Student: The target is a bacterial DNA-binding transcriptional regulator of the AcrR family, and the site of interest spans several of its helices and their adjoining loops.

Its sequence is: MARRISERADLLPVLGEIFRDYGFEAASLSVIGERTGLGKGSLYHFFPGGKEEMAKAVLDEIGSWFENEVFRPLREDGDAAAAIEAMLVAVDGYFRSGRRICLVGALALADSRERFAAQIAGYFAAWQDALAGALARSGQADPDGLAEEILALIQGGLVLARARDEAVIFTRLLARLRLRLQPAG

The starting design, an 89-residue minibinder, is: GEVSLEHILKLLKLILENAEDGETMFQMFKGLLEFLQERNGNSEDPVIQEVIGKMEEFVEKAKEDPNISVEELIAVIKELIAILEEALA

Here is the predicted structure of the unmutated complex.
């Protein structure tokens, strides 16, 4: 039997999966209630601003996780090459080796983009800037262009893995990125 | 260029630290094996040969037995870590 939900933070993982499964617009309060086991009164207790507040909170949690686990290490680790490699492993794990889509990426392409524009733009900008900095410190050529390419490849790999129902596309992409990012050897 | 023993050790530890579930861990393990086969497949270093061999053996076993447990995968990863730590000591 599932434990009673006592804080709104307890809901964020399941809300994230609901938004990944349905998209923002199609994730009705009825769907959310069914998937969380909560009535509308309880949902509004935790999220007085409704579905939009729920999605913003999920995006905040995603942003915080990536800031702590990926962006800050890329900016601050004295061993930039190690931080870049740790990023590839963290990304592999977070996206379940291609079996989980990127919610931020999905929202960037959806009708609801304008509702979350600052969070979406901030997320990708922070990632791109942190990675470019680490690439520059690790001695990679064209670090701004390379960072943009790597982000695009990660997003595209998740799209292809989902579109073709072949998660291995993503893990293969990450393996190729690892090969490209090795020091001259 | 070949991947060093230190680098392989680091990657194995990162897999244990970052995989959320057994399926993800297994996919990351297979990804590492493919990377090593590409970079170290012709290595004459017996430690490299042993690491790759044990990884190949586990992947083949997993193809034949879909009920292989995450505990068995963790045990293999820890064994590989021990082999590498011994070699680097």
């Amino acid at each position: 039997m599932a434990r009673r939900i006592s804080e709104r933070a307890d809901l964020l993982p399941v809300l994230g999966e609901i938004f990944r499964d349905y998209g923002f617009e199609a994730a009705s309060l009825s769907v959310i209630g069914e998937r969380t086991g909560l009535g509308k009164g309880s949902l509004y207790h935790f999220f007085p601003g409704g579905k939009e507040e729920m999605a913003k909170a999920v995006l905040d949690e995603i942003g915080s996780w990536f800031e702590n686990e990926v962006f800050r290490p890329l900016r601050e680790d004295g061993d930039a090459a190690a931080a870049i490699e740790a990023m590839l492993v963290a990304v592999d794990g977070y996206f379940r080796s291609g079996r989980r889509i990127c919610l931020v990426g999905a929202l960037a392409l959806a009708d609801s983009r304008e509702r979350f524009a600052a969070q979406i733009a901030g997320y990708f900008a922070a990632w791109q800037d942190a990675l470019a900095g680490a690439l520059a410190r690790s001695g990679q050529a064209d670090p701004d262009g390379l960072a943009e390419e790597i982000l695009a490849l990660i997003q595209g790999g998740l799209v292809l893995a989902r579109a073709r129902d072949e998660a291995v596309i993503f893990t293969r992409l990450l393996a190729r990125l690892r090969l490209r990012l090795q020091p001259a050897g | 260029g070949e991947v060093s023993l230190e680098h392989i050790l680091k990657l194995l530890k990162l897999i244990l630290e970052n995989a959320e579930d057994g399926e993800t861990m297994f996919q990351m393990f297979k990804g590492l094996l493919e990377f090593l086969q590409e970079r170290n497949g012709n290595s004459e270093d017996p430690v490299i040969q042993e690491v790759i061999g044990k990884m190949e053996e586990f992947v083949e076993k997993a193809k034949e037995d879909p009920n292989i447990s995450v505990e068995e995968l963790i045990a293999v990863i820890k064994e590989l870590i021990a082999i590498l730590e011994e070699a680097l000591a």

How should I read the comparisons between its mutants?

Tutor: However plausible they look, the structures and binding effects are all computed, not measured. Each mutant is made from the running best and compared with it. At first that is the starting design, which has no reliable placement on the target.

Student: Is this binder improved by Leu11Tyr, in its first helix?

Tutor: It appears not; predicted binding worsens. The swap replaces an aliphatic side chain with a larger ring bearing a hydroxyl. Neither version docks convincingly, so no contact explains the loss, and Leu11 stays.

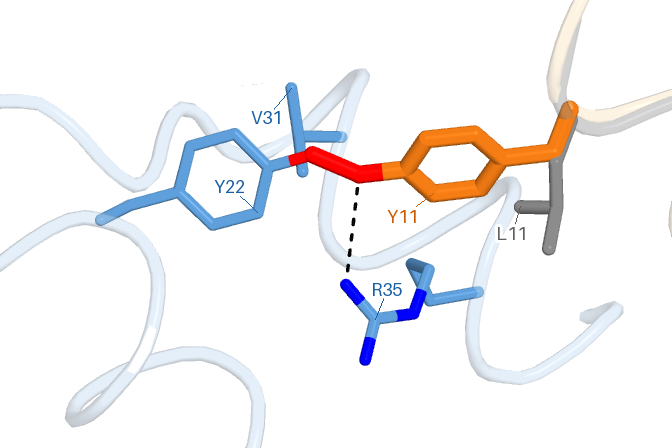
Leu11Tyr with target Tyr22, Val31 and Arg35, the old binder overlaid on the new pose, showing the old side chain in gray, the new in orange and target residues in blue. These views use one predicted model apiece and draw its polar contacts as dashes; a bond that most other predictions lack is treated as absent in the text.

Student: Does Thr24Tyr, in the binder's second helix, tend to improve or spoil binding?

Tutor: It tends to spoil it in the predictions. Tyrosine needs far more room than threonine, but with both placements uncertain, I can't say whether crowding is the cause. The swap is dropped.

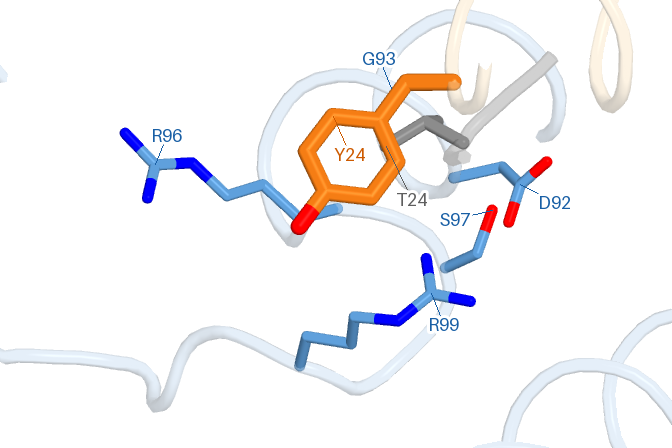
Thr24Tyr with target Asp92, Gly93, Arg96, Ser97 and Arg99.

Student: Does Met28Leu strengthen how the binder holds onto the target?

Tutor: No, the modelled hold gets weaker. Leucine keeps this second-helix position hydrophobic but is shorter and branched. Again there is no dependable pose to interpret, and the starting design remains the running best.

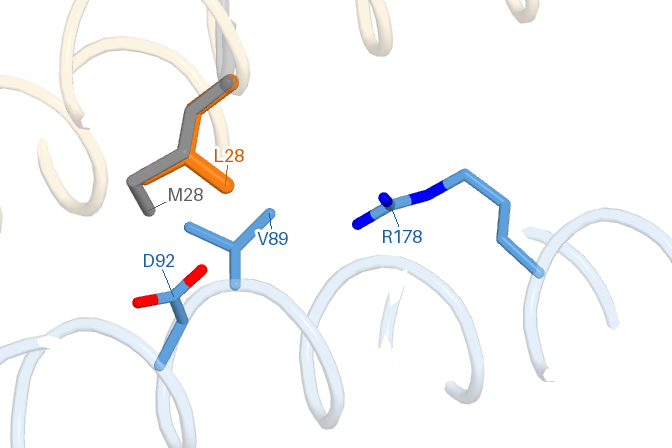
Met28Leu with target Val89, Asp92 and Arg178, the old binder overlaid on the new pose.

Student: What does Asp21Leu do to affinity for the target?

Tutor: It reduces the predicted affinity. The loop between the binder's first two helices loses a negative charge and gains a greasy side chain. Neither version settles on the target, so the reason is unclear. Asp21 is retained.

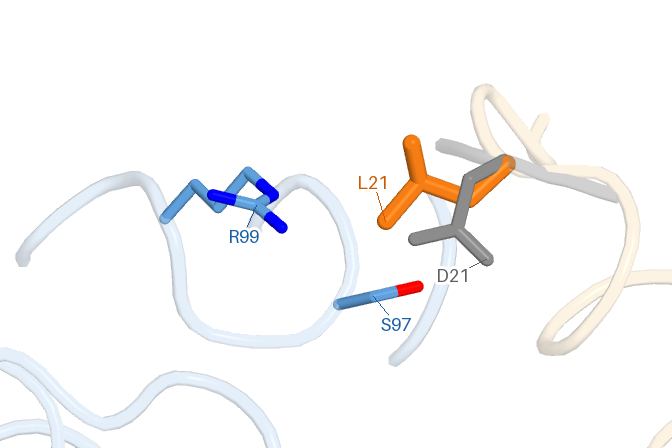
Asp21Leu with target Ser97 and Arg99, the old binder overlaid on the new pose.

Student: Any binding benefit from Glu17Lys?

Tutor: Yes, a predicted benefit. The binder now takes a definite pose, in which Lys17 on its first helix forms a salt bridge with target Glu69. A glutamate there would face a like charge, so the reversal probably turns repulsion into attraction. This mutant becomes the running best.

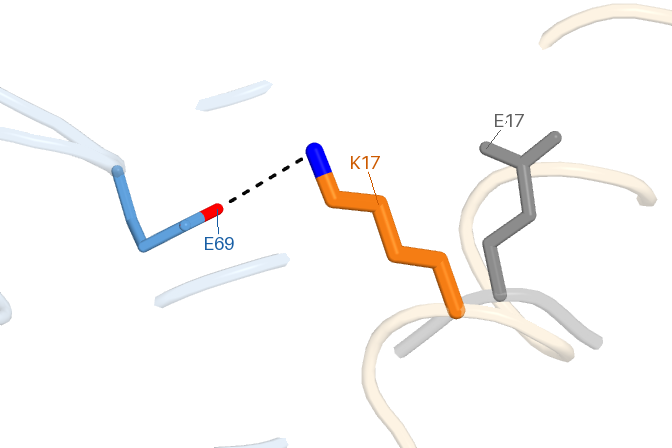
Glu17Lys with target Glu69.

Student: True or false: Leu32Val would boost the binder's affinity.

Tutor: True, computed affinity goes up sharply. Leu32, in the second helix, has no consistent contact with the target, whereas Val32 rests against target Val89. The pose also shifts. Binder His7 gains a hydrogen bond to target Asp77 and lies against both Asp77 and Asp79. Meanwhile binder Asn18 leaves target Ala90, and binder Phe35 leaves target Arg178 and Gln182.

The smaller hydrophobic side chain may let the helices seat better, so the gain could reflect the whole rearrangement. Val32 is carried forward with Lys17.

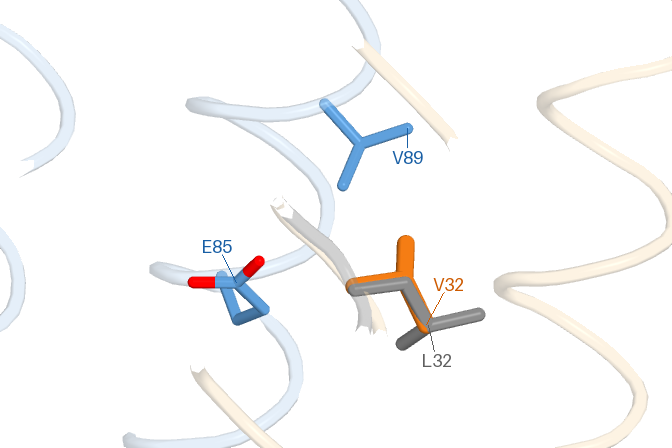
Leu32Val with target Glu85 and Val89, the old binder overlaid on the new pose.

Student: Is the binder improved by Met28Ile?

Tutor: It appears not; modelled binding worsens. Met28 lies across target Val89, Asp92 and Gly93, while isoleucine misses Gly93. Binder Thr24 also loses Gly93 and binder Val32 loses Val89, although binder Asn18 regains target Ala90. Methionine's long, flexible chain probably follows this helix surface better than a branched one, which would fit the leucine result too. Met28 stays.

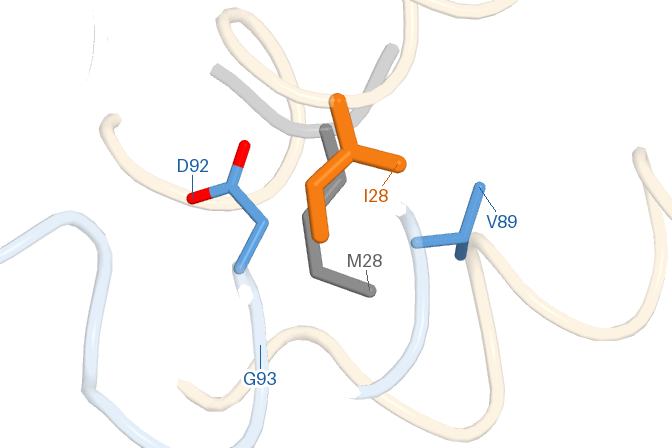
Met28Ile with target Val89, Asp92 and Gly93.

Student: Would Thr24Ser tend to improve binding or spoil it?

Tutor: It is predicted to spoil it badly. Thr24 nestles against target Gly93 and Arg96 and hydrogen-bonds to Arg99. Serine trades all that for a hydrogen bond to target Ser97. Binder Gln27 also loses Ser97, and binder Val32 loses target Val89.

New contacts don't compensate: binder Glu20 meets target Arg96, binder Phe35 meets target Ala82, and binder Arg39 forms a salt bridge with target Asp79. Threonine's methyl group likely fills the space beside the glycine and helps aim the hydroxyl. The running best keeps Thr24.

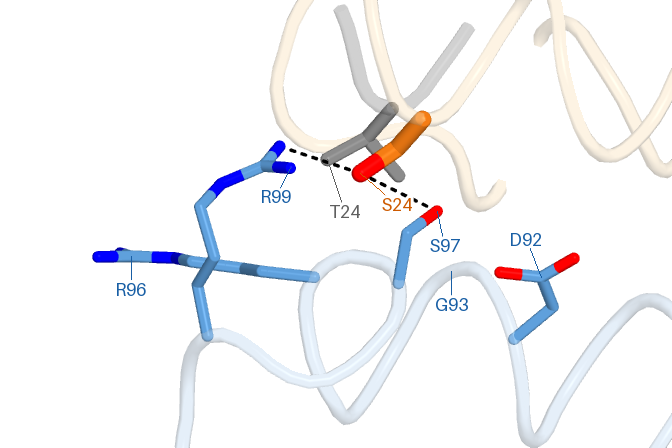
Thr24Ser with target Gly93, Arg96, Ser97 and Arg99.

Student: Does Leu11Tyr strengthen the hold when made on the present running best?

Tutor: Yes, it strengthens predicted binding. Like leucine, tyrosine sits against target Glu85 and Ala86, but it also reaches the backbone of target Ala82 with a hydrogen bond, a plausible source of the gain.

The same swap does harm in the starting design. Presumably the hydroxyl pays off only when the binder is seated with a partner in reach, as it is with Lys17 and Val32 present. Tyr11 joins them in the running best.

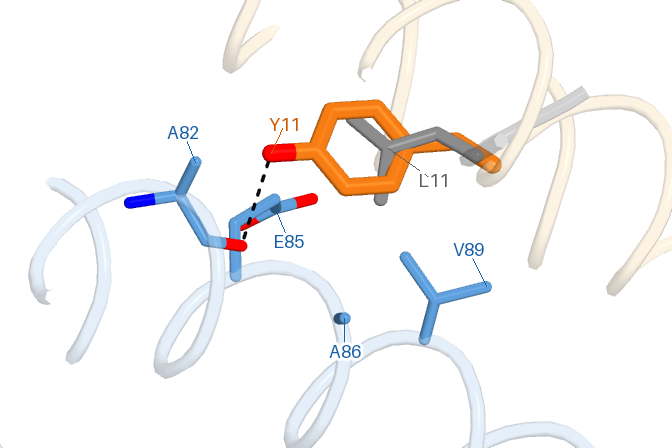
Leu11Tyr with target Ala82, Glu85, Ala86 and Val89.

Student: What does Gly31Gln do to affinity?

Tutor: It greatly reduces the expected affinity. Gly31, in the second helix, hydrogen-bonds through its backbone to target Arg178. Glutamine also bonds to Arg178, leans against it and adds a hydrogen bond to the backbone of target Thr171.

Those contacts look richer, so they don't explain the loss. Perhaps fitting a long polar side chain into such a close approach costs more than the bonds repay. Gly31 stays.

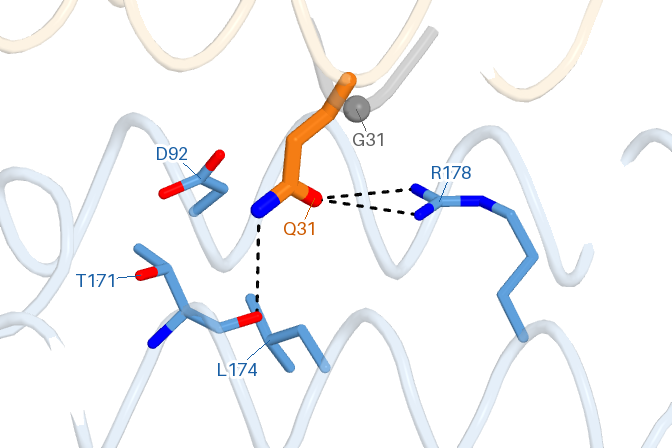
Gly31Gln with target Asp92, Thr171, Leu174 and Arg178.

Student: Any binding benefit from His7Arg?

Tutor: None; it is predicted to be a serious liability. His7, in the first helix, fits against target Asp77, Asp79 and Ala82 and hydrogen-bonds to Asp77. Arginine keeps the Ala82 contact and forms salt bridges with both aspartates. Elsewhere, binder Phe35 gains target Arg178, and binder Gln27 loses target Thr171.

The compact ring may suit this acidic loop better than a long, mobile cation, since exposed salt bridges compete with water and often add little. His7 is kept.

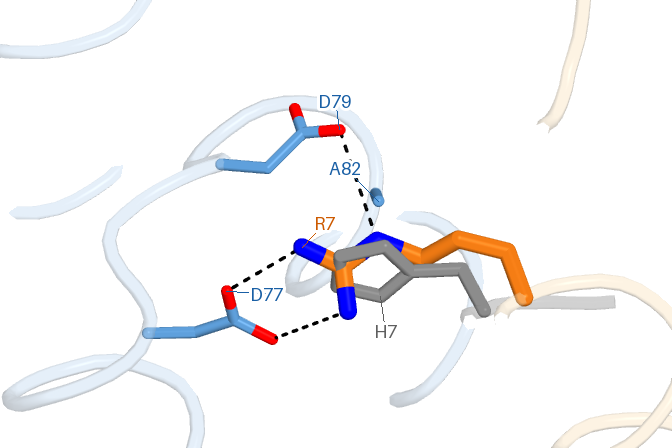
His7Arg with target Asp77, Asp79 and Ala82.

Student: True or false: Arg39Val would boost affinity.

Tutor: False; computed affinity goes down. From the second helix, Arg39 reaches target Pro183, whereas valine only grazes target Gln182. Binder Val3 picks up target Ala82, but the hydrogen bond from the backbone of binder Gly31 to target Arg178 disappears. Length seems useful here, and valine is also less comfortable in a helix. Arg39 remains.

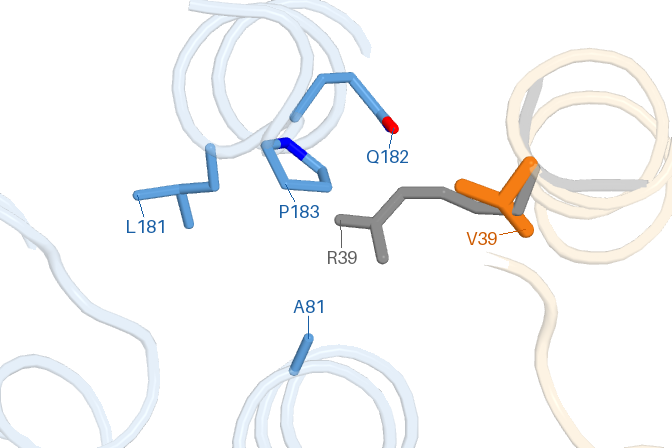
Arg39Val with target Ala81, Leu181, Gln182 and Pro183.

Student: Is the binder improved by Phe35Asn?

Tutor: It appears not; predicted binding is far worse. Phe35, in the second helix, lays its ring against target Glu85. With the small, polar asparagine, the binder no longer has a trustworthy pose. That suggests the ring's broad surface helps seat the helix, and the swap is discarded.

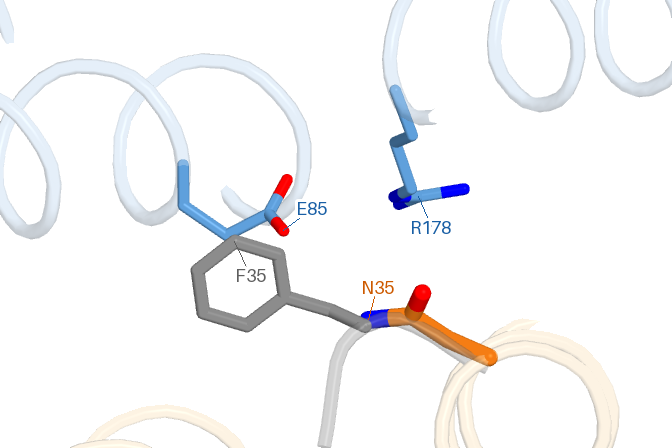
Phe35Asn with target Glu85 and Arg178.

Student: Does Phe35Tyr tend to improve or spoil binding?

Tutor: It seems to do neither in the predictions. Tyrosine preserves the contact with target Glu85 and adds target Arg178, while binder Glu38 meets target Leu179. The shared ring probably does the useful work, as the additions bring no clear gain. The running best keeps Phe35.

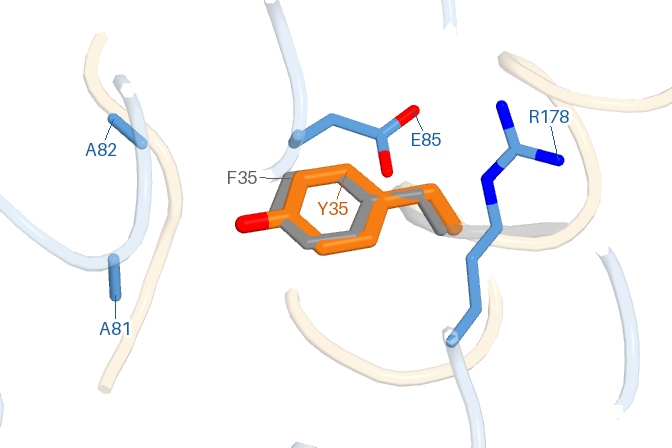
Phe35Tyr with target Ala81, Ala82, Glu85 and Arg178.

Student: Does Phe35Gln strengthen the binder's hold?

Tutor: No, modelled binding gets much weaker. The ring that covers target Glu85 is gone, and the placement becomes uncertain again. Glutamine is longer than asparagine yet also fares badly, so reach alone seems no substitute for an aromatic face. Phe35 stays.

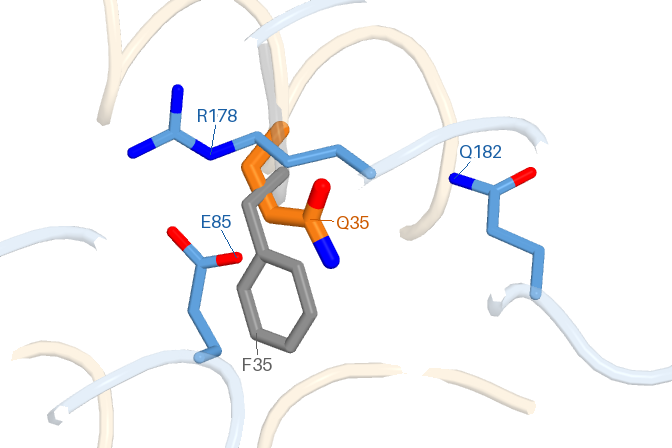
Phe35Gln with target Glu85, Arg178 and Gln182.

Student: Which design is best overall?

Tutor: The one carrying Leu11Tyr, Glu17Lys and Leu32Val. It is predicted to bind far better than the start, with a confidently modelled interface.

Its sequence is: GEVSLEHILKYLKLILKNAEDGETMFQMFKGVLEFLQERNGNSEDPVIQEVIGKMEEFVEKAKEDPNISVEELIAVIKELIAILEEALA

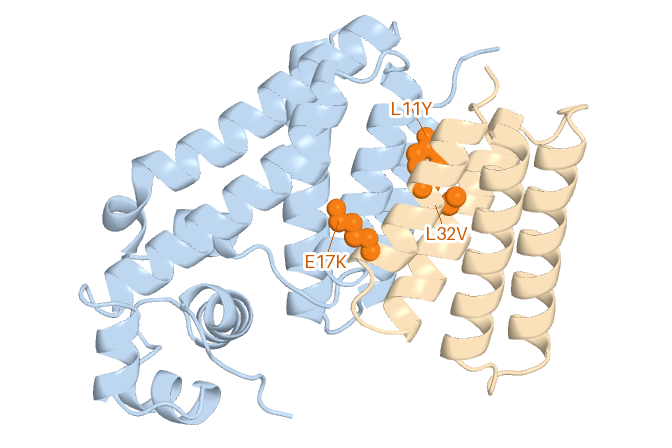
The whole final complex, with the target in pale blue, the binder in pale orange and the side chains that differ from the start as orange spheres.

Student: So what does this target want from a binder?

Tutor: The predictions favor two helices with a hydrophobic middle and polar edges. In the middle, binder Leu14, a flexible Met28 and a compact Val32 gather around target Val89. Along the first helix, they favor histidine at 7 for target Asp77 and Asp79, a positive charge at 17 for target Glu69 and, once the binder is seated, tyrosine at 11 for the backbone of target Ala82.

Along the second helix, they favor threonine at 24 beside target Gly93, glycine at 31 by target Arg178, an aromatic ring at 35 over target Glu85 and a long side chain at 39 reaching target Pro183. The binder's acidic Glu20, Asp21 and Glu23 pair with the target loop bearing Arg96, Arg99 and Arg100, though no swap tests them in this pose.

The predictions argue against branching at binder position 28, trimming or greatly enlarging Thr24, shortening Arg39 to valine and replacing the ring at 35 with an amide. They also disfavor arginine at 7 and glutamine at 31, where fit appears to matter more than extra salt bridges or hydrogen bonds.